# Designing a nanobody against MIF from Geotoga petraea

The target is macrophage migration inhibitory factor (MIF) from Geotoga petraea. Its site consists mostly of loops, including a lysine-rich stretch and the N-terminus.

Target sequence: MPYINLKGFEEDKAISEKIVSKISEITEKPKKYIMFSNEENKISFNNKSGYLLEYRQIGELEYDKKLKIVKEITKILQEKNIHPEDIYFIFDFYPRENWGWNNKLFG

Starting nanobody: QVQLQESGGGLVQAGGSLRLSCAASGNSLDEYDFGWYRQAPGKEREFVAGIDDDDTDYADSVKGRFTISRDNAKNTVYLQMNSLKPEDTAVYYCAAFDVMKDLPYWGQGTQVTVSS

This is the structural model for those sequences.
């Protein structure tokens, strides 16, 4: 169950739908299992403001799939005139016991 | 814990129909959602159709031509494929998902070949 948080953006349904659809294609996980949120506050870095995509899921993701996520989401954000050098990505992976839903842990 | 076996693939002429079956076995099958994916030669595997209790979803390329259904009494998922096109030629895989699993269970696949 992937969770995506996008920092530095105002809520934009068209962008979020494109991101979720692309993640679903790359990971082969149904869109209904993908959580998305965004935060308007940008990250600060080296006297500049930047954008951060945080990707979290149970289990691991292969290097080539992570790279594909970086490239495809960068393309989507470039539609908003955002330069790739201002976009950062963090991937976090969890064991099942660190994920909870419906009043219980998965593991 | 869950095993999936596809059947019903074969050779068919364009405009024809096939029905794929996915027999599921294992524990707690009622907690799983099911789907069909396909992989054409030289391409990545792609989503075709999914079913979650009463809700169905389809890839745009198959909407109106393919129908996914489920028979809980037989623990079987079907894909009715109508108006087949050469572009539908692929190995078709059945998949089982639940929210508590990080990876789906996959079947071995069944070949569908659509000749013009």
């Amino acid at each position: 169950m992937p969770y995506i948080n996008l920092k530095g953006f105002e809520e934009d349904k068209a962008i979020s739908e494109k991101i979720v659809s692309k993640i679903s294609e790359i990971t082969e996980k149904p869109k209904k299992y993908i959580m998305f949120s965004n935060e308007e506050n940008k990250i600060s870095f080296n006297n500049k403001s930047g954008y951060l995509l945080e990707y979290r899921q149970i289990g691991e993701l292969e290097y080539d799939k992570k790279l594909k996520i970086v490239k495809e989401i960068t393309k989507i954000l470039q539609e908003k005139n955002i330069h790739p050098e201002d976009i950062y990505f963090i991937f976090d992976f969890y064991p099942r016991e660190n994920w909870g839903w419906n009043n219980k842990l998965f593991g | 814990q869950v095993q999936l076996q596809e059947s019903g693939g074969g050779l068919v002429q364009a405009g024809g129909s096939l029905r794929l079956s996915c027999a599921a076995s294992g524990n707690s099958l009622d907690e799983y959602d099911f789907g069909w994916y396909r992989q054409a030669p030289g391409k990545e595997r792609e989503f075709v159709a999914g079913i979650d209790d009463d809700d169905t979803d389809y890839a745009d390329s198959v909407k109106g031509r393919f129908t996914i259904s489920r028979d809980n009494a037989k623990n079987t998922v079907y894909l009715q494929m109508n108006s087949l096109k050469p572009e539908d030629t692929a190995v078709y895989y059945c998949a089982a998902f639940d929210v508590m699993k990080d990876l789906p269970y996959w079947g071995q696949g069944t070949q569908v070949t659509v000749s013009s």

Numbering is sequential along each chain, not by an antibody scheme. Every structure and every change in binding described here is a prediction, with no measurement behind it. Edits are always in the nanobody, and each mutant is built on and compared with the incumbent, the best design so far.

## The CDR loops against MIF's lysine-rich stretch

Q: Phe97 in CDR3 packs against MIF's Pro30 and Tyr33. What does Phe97Val do?

A: It is predicted to impair binding, and no reliable pose emerges. Valine probably cannot cover the two target rings as phenylalanine does.

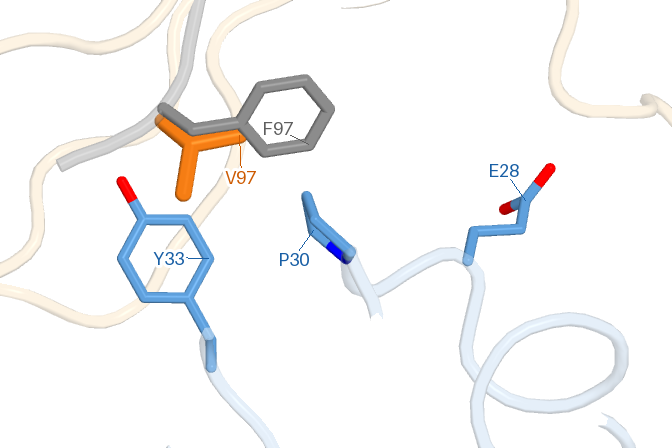
Phe97Val beside MIF's Glu28, Pro30 and Tyr33, with the old side chain gray, the new one orange and target residues blue. Only one of the repeated predictions is pictured each time, with dashes for its possible hydrogen bonds; the discussion ignores those that don't recur across predictions.

Q: Asp33 in CDR1 and Asp52 in CDR2 form salt bridges with MIF's Lys32, and Asp102 in CDR3 makes a backbone hydrogen bond to its Lys29. What follows from Asp33Ser, Asp52Asn and Asp102Gly?

A: The combination is predicted to be damaging, and its placement is uncertain. Removing three negative charges opposite lysines is a plausible cause, though no single edit can be blamed.

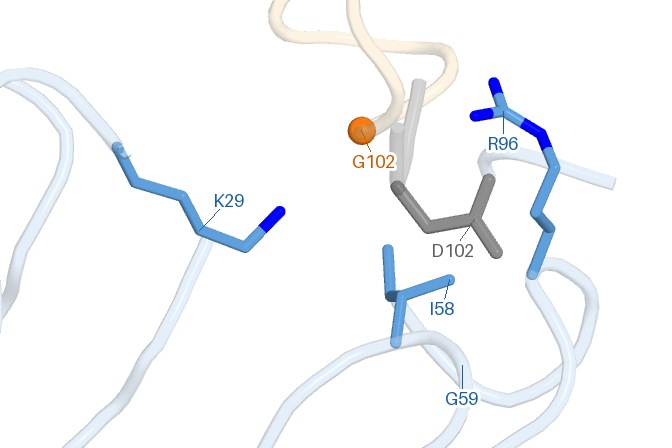
Asp102Gly with MIF's Lys29, Ile58 and Arg96.

Q: Asp33 also hydrogen-bonds to MIF's Tyr33, and Val99 in CDR3 rests on its Met1, Trp101 and Phe106. How do Asp33Asn, Phe97Val and Val99Ile fare?

A: They are predicted to impair binding, again without a dependable pose. Phe97Val is unfavorable alone, so this says little about the other two.

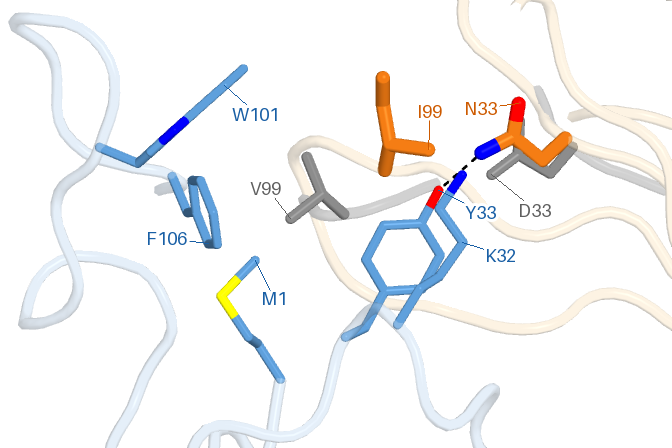
Val99Ile and Asp33Asn with MIF's Met1, Lys32, Tyr33, Trp101 and Phe106.

## CDR3 and the surrounding contacts

Q: Val99 has those three hydrophobic partners, while Pro104 in CDR3 has no steady one. What about Val99Ala with Pro104Thr?

A: The pair is predicted to improve binding and becomes the incumbent. Ala99 packs on MIF's Tyr33, Thr104 grazes its Lys29, and the nanobody's Leu103 gains its Arg96. The nanobody's Met100 loses its hold on the target's Arg96 and Phe106. A smaller side chain or release from proline's constraint may let the loop resettle.

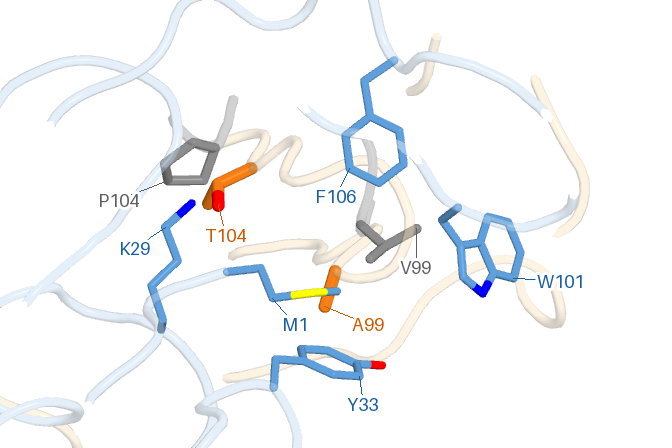
Val99Ala and Pro104Thr with MIF's Met1, Lys29, Tyr33, Trp101 and Phe106.

Q: Ala99 now touches MIF's Tyr33, and Met100 its Trp101. What is the effect of Ala99Trp with Met100Leu?

A: Both together are predicted to be tolerated, without displacing the incumbent. Trp99 packs on the tyrosine and adds a backbone hydrogen bond to it, while Leu100 keeps methionine's partner. Similar packing may explain the similar result.

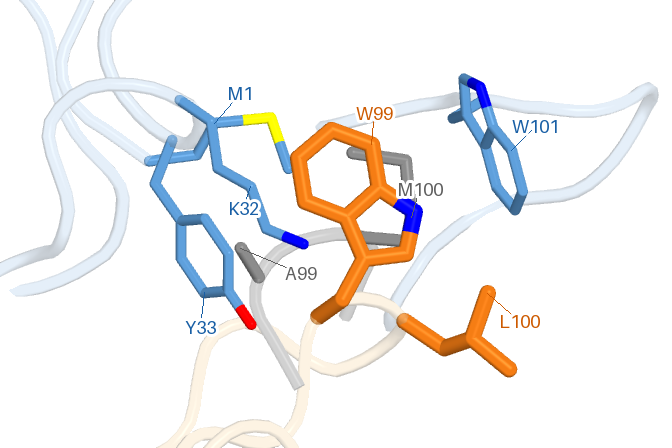
Ala99Trp and Met100Leu with MIF's Met1, Lys32, Tyr33 and Trp101.

Q: Asp57 in CDR2 pairs with MIF's Lys31, and Phe97 still covers its Pro30 and Tyr33. How does a mutant with Asp57Gln and Phe97His compare?

A: It is predicted to impair binding and cannot be placed confidently. Glutamine lacks the charge, and histidine is smaller and more polar than phenylalanine; either could matter.

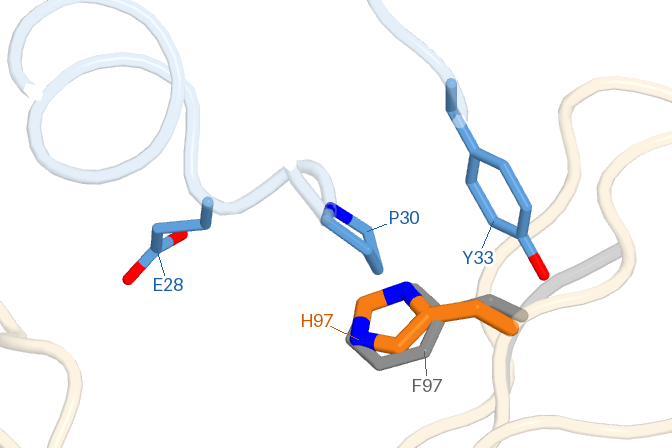
Phe97His with MIF's Glu28, Pro30 and Tyr33.

Q: With Ala99 lying against MIF's Tyr33, what does Ala99Trp do alone?

A: Predicted binding is about unchanged, and alanine stays. Tryptophan contacts the target's Lys32 as well as Tyr33, so there appears to be room for bulk but no reward for it.

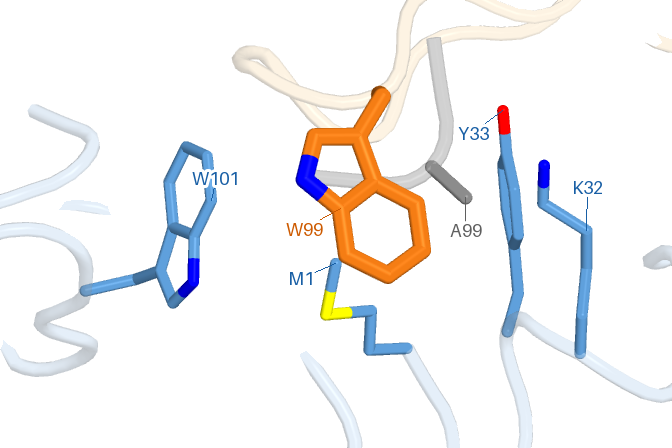
Ala99Trp with MIF's Met1, Lys32, Tyr33 and Trp101.

Q: Met100 packs against MIF's Trp101. What happens with Met100Ser?

A: This edit is predicted to be advantageous and is carried forward. Serine only brushes the target's Trp101 and Phe106, so the contacts do not explain the gain. Perhaps a small polar residue suits the loop better than methionine or leucine.

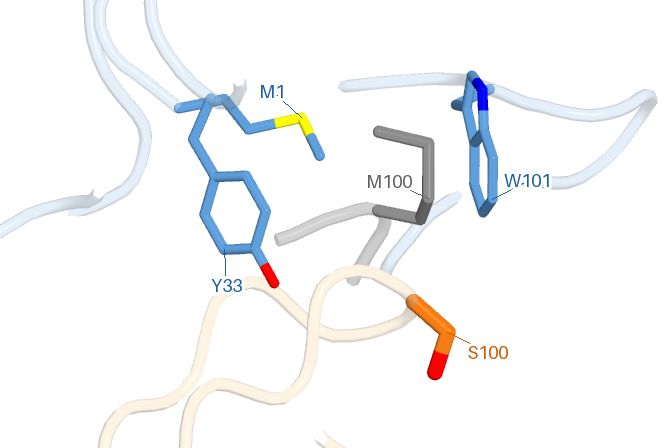
Met100Ser with MIF's Met1, Tyr33 and Trp101.

## CDR1 and CDR3 around MIF's Pro30 and N-terminus

Q: Leu29 in CDR1 makes no lasting target contact, whereas Asp33 bonds to MIF's Lys32 and Tyr33. What comes of Leu29Ile with Asp33Ala?

A: The mutant is predicted to improve binding and takes over as incumbent. Ile29 still has no steady partner, and Ala33 lightly touches the target's Pro30 and Tyr33. The nanobody's Asp52 picks up a hydrogen bond to that tyrosine, and Phe97 gains MIF's Lys29. The lost salt bridge may be dispensable because Asp52 already serves the same lysine.

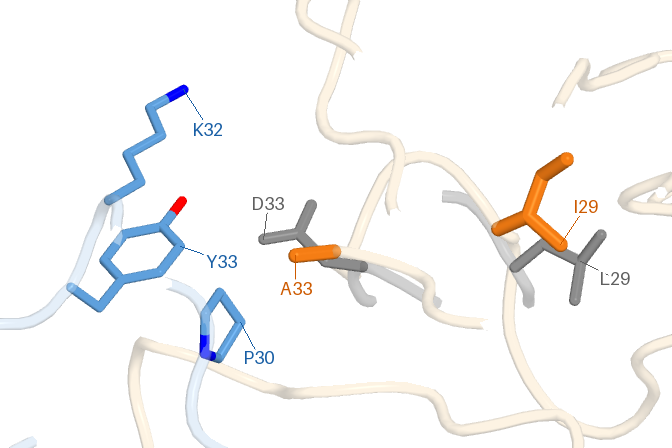
Asp33Ala and Leu29Ile with MIF's Pro30, Lys32 and Tyr33.

Q: Ala99 sits against MIF's Tyr33 and Trp101. Asp102 now hydrogen-bonds to the target's Met1 backbone, pairs with Lys29, makes a backbone hydrogen bond to Arg96, and packs on Met1, Ile58 and Phe106. What about Ala99Gly with Asp102Glu?

A: They are predicted to impair binding severely. Glu102 keeps all of those contacts, but Gly99 only skims the target, and the two contacts just gained by Asp52 and Phe97 disappear. Glycine may loosen the loop, or the longer acid may displace it.

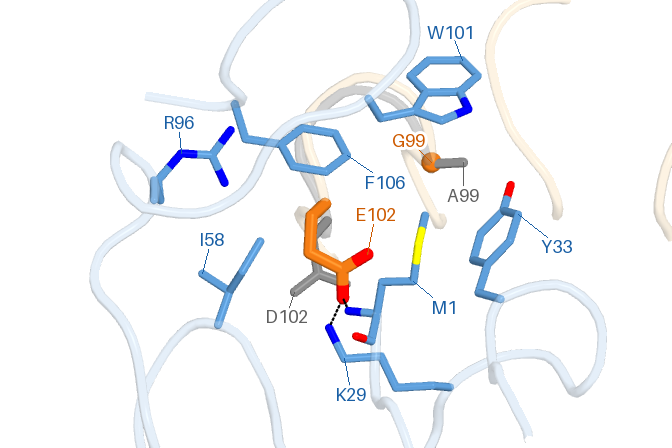
Asp102Glu and Ala99Gly with MIF's Met1, Lys29, Tyr33, Ile58, Arg96, Trp101 and Phe106.

Q: Ser100 lightly touches MIF's Trp101 and Phe106, and Asp102 holds that polar network. How do Ser100Asp and Asp102Leu fare?

A: This mutant is predicted to be very damaging, with no trustworthy pose. Leucine cannot supply the salt bridge or side-chain hydrogen bond, and a charge beside aromatic rings may add to the cost.

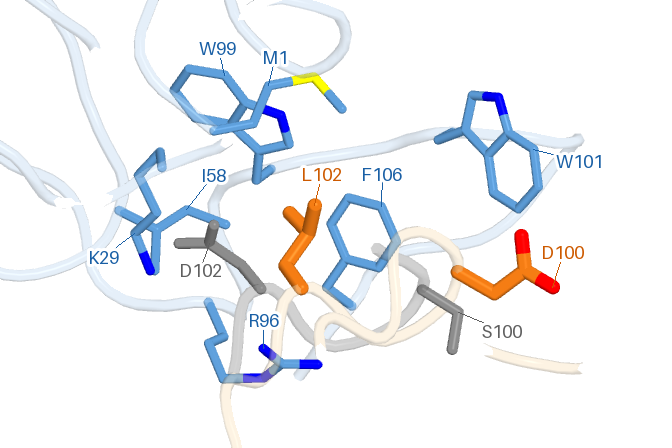
Asp102Leu and Ser100Asp with MIF's Met1, Lys29, Ile58, Arg96, Trp101 and Phe106.

Q: Phe97 spans MIF's Lys29, Pro30 and Tyr33, Ala99 meets its Tyr33 and Trp101, and Thr104 grazes its Glu28. What do Phe97Leu, Ala99Ser and Thr104Leu do?

A: They are predicted to impair binding greatly, and the pose shifts. Leu97 loses the target's Lys29, Ser99 hydrogen-bonds to its Arg96, and Leu104 packs on its Glu28. The nanobody's Asp98 gains a salt bridge to Arg96, but Asp52 and Asp57 lose theirs. The new contacts apparently cannot repay the loss.

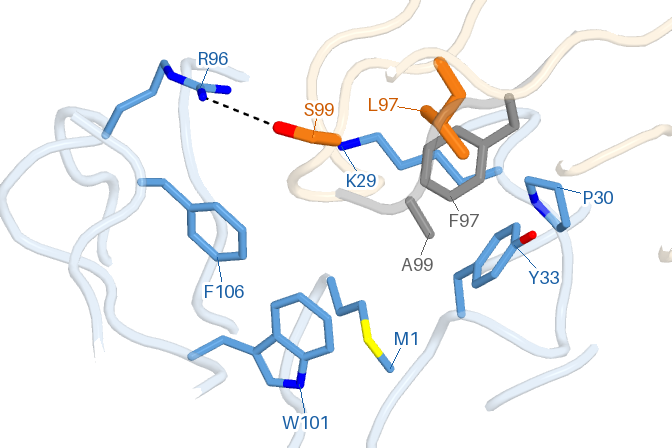
Phe97Leu and Ala99Ser with MIF's Met1, Lys29, Pro30, Tyr33, Arg96, Trp101 and Phe106.

Q: From those same contacts at Phe97 and Thr104, where do Phe97Glu and Thr104Ile lead?

A: The pair is predicted to be highly damaging, and the pose is unresolved. Despite the nearby lysines, a carboxylate probably makes a poor cover for proline and tyrosine rings, although the isoleucine may contribute too.

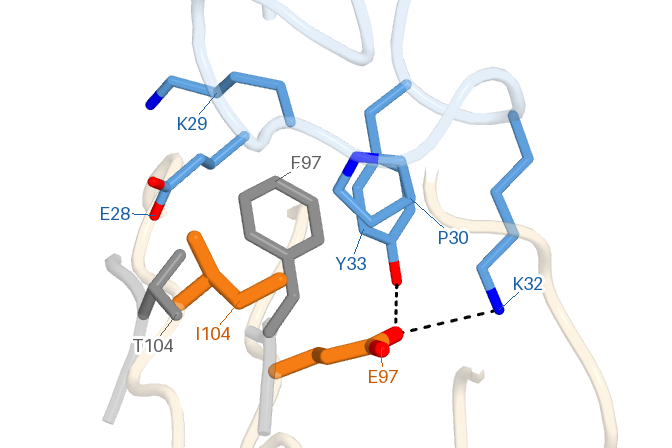
Phe97Glu and Thr104Ile with MIF's Glu28, Lys29, Pro30, Lys32 and Tyr33.

## CDR2 and the neighboring loops

Q: Asp52 bonds to MIF's Lys32 and Tyr33, and Asp57 to its Lys31. What is the result of Asp52Leu with Asp57Thr?

A: The edits are predicted to impair binding sharply. Leu52 merely packs on Lys32, Thr57 has no steady partner, and Phe97 and Asp102 each lose a contact. Charge pairing here probably helps position the whole nanobody.

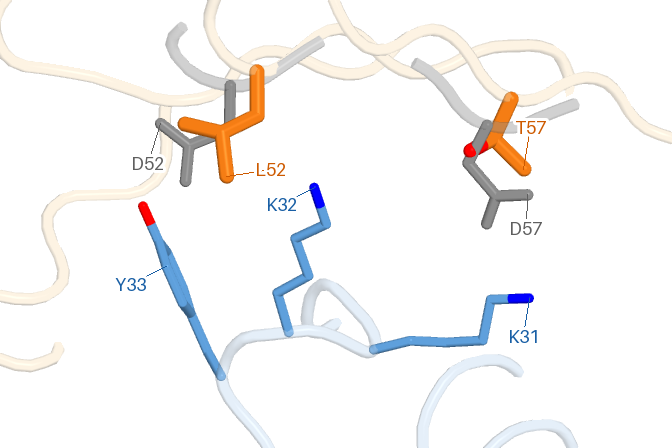
Asp52Leu and Asp57Thr with MIF's Lys31, Lys32 and Tyr33.

Q: In CDR1, Ala33 skims MIF's Pro30 and Tyr33, while Asp30 and Phe34 lack steady target contacts. What about Asp30Ser, Ala33Trp and Phe34Met?

A: The trio is predicted to be advantageous and becomes the incumbent. Trp33 packs on the target's Pro30, and framework Tyr37 gains a hydrogen bond to the backbone of MIF's Glu28. Aromatic rings pack well against proline, a plausible explanation, but Ser30 and Met34 could help indirectly without steady contacts of their own.

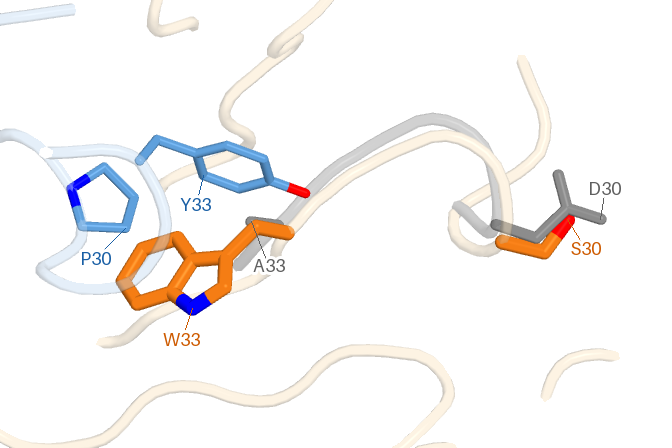
Ala33Trp and Asp30Ser with MIF's Pro30 and Tyr33.

Q: Asp55 in CDR2 grazes MIF's Lys32, Phe97 covers its Lys29, Pro30 and Tyr33, and Ser100 brushes its Trp101 and Phe106. How do Asp55Glu, Phe97Ile and Ser100Glu compare?

A: They are predicted to be strongly damaging. Glu55 and Glu100 form salt bridges to the target's Lys32 and Lys104, respectively. However, Ile97 loses MIF's Lys29, Asp102 loses its backbone hydrogen bond to that residue, and Asp52 stops packing on Lys32. Added charge pairs seem unable to offset a disturbed center.

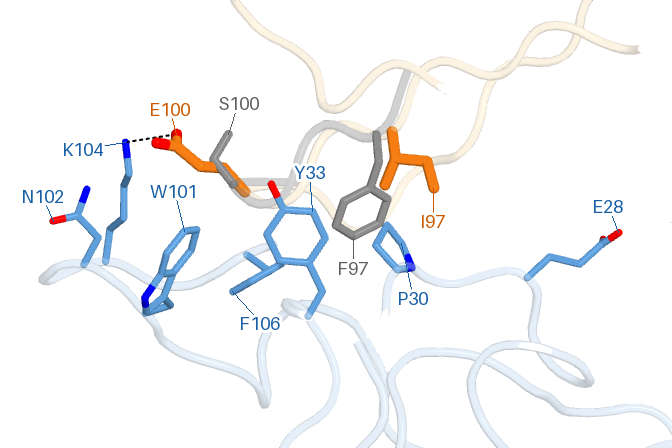
Phe97Ile and Ser100Glu with MIF's Glu28, Pro30, Tyr33, Trp101, Lys104 and Phe106.

## The whole interface

The best design carries Leu29Ile, Asp30Ser, Asp33Trp, Phe34Met, Val99Ala, Met100Ser and Pro104Thr. It is predicted to improve binding greatly over the start, with a confidently modelled interface.

Final sequence: QVQLQESGGGLVQAGGSLRLSCAASGNSISEYWMGWYRQAPGKEREFVAGIDDDDTDYADSVKGRFTISRDNAKNTVYLQMNSLKPEDTAVYYCAAFDASKDLTYWGQGTQVTVSS

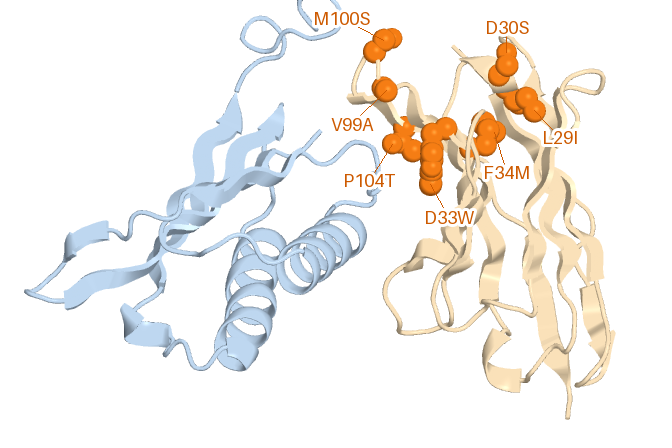
The final complex, with MIF pale blue, the nanobody pale orange and side chains that differ from the start as orange spheres.

The predictions favor aromatic cover for MIF's Pro30, supplied by the nanobody's Phe97 and Trp33. Around it they favor aspartates at binder positions 52, 57 and 102, facing the target's Lys32, Lys31 and Lys29, with Asp102 also reaching the N-terminus. Framework Tyr37, Arg45 and Trp106 meet MIF's Glu28, and Glu44 pairs with its Lys68, though none of these is tested by an edit.

In CDR3, the predictions favor serine at 100 and accept alanine or tryptophan at 99. They argue against replacing Phe97, neutralizing Asp52 and Asp57, or altering Asp102, and against adding peripheral salt bridges at the expense of central contacts. Of these warnings, only the one about Phe97 is backed by an isolated edit.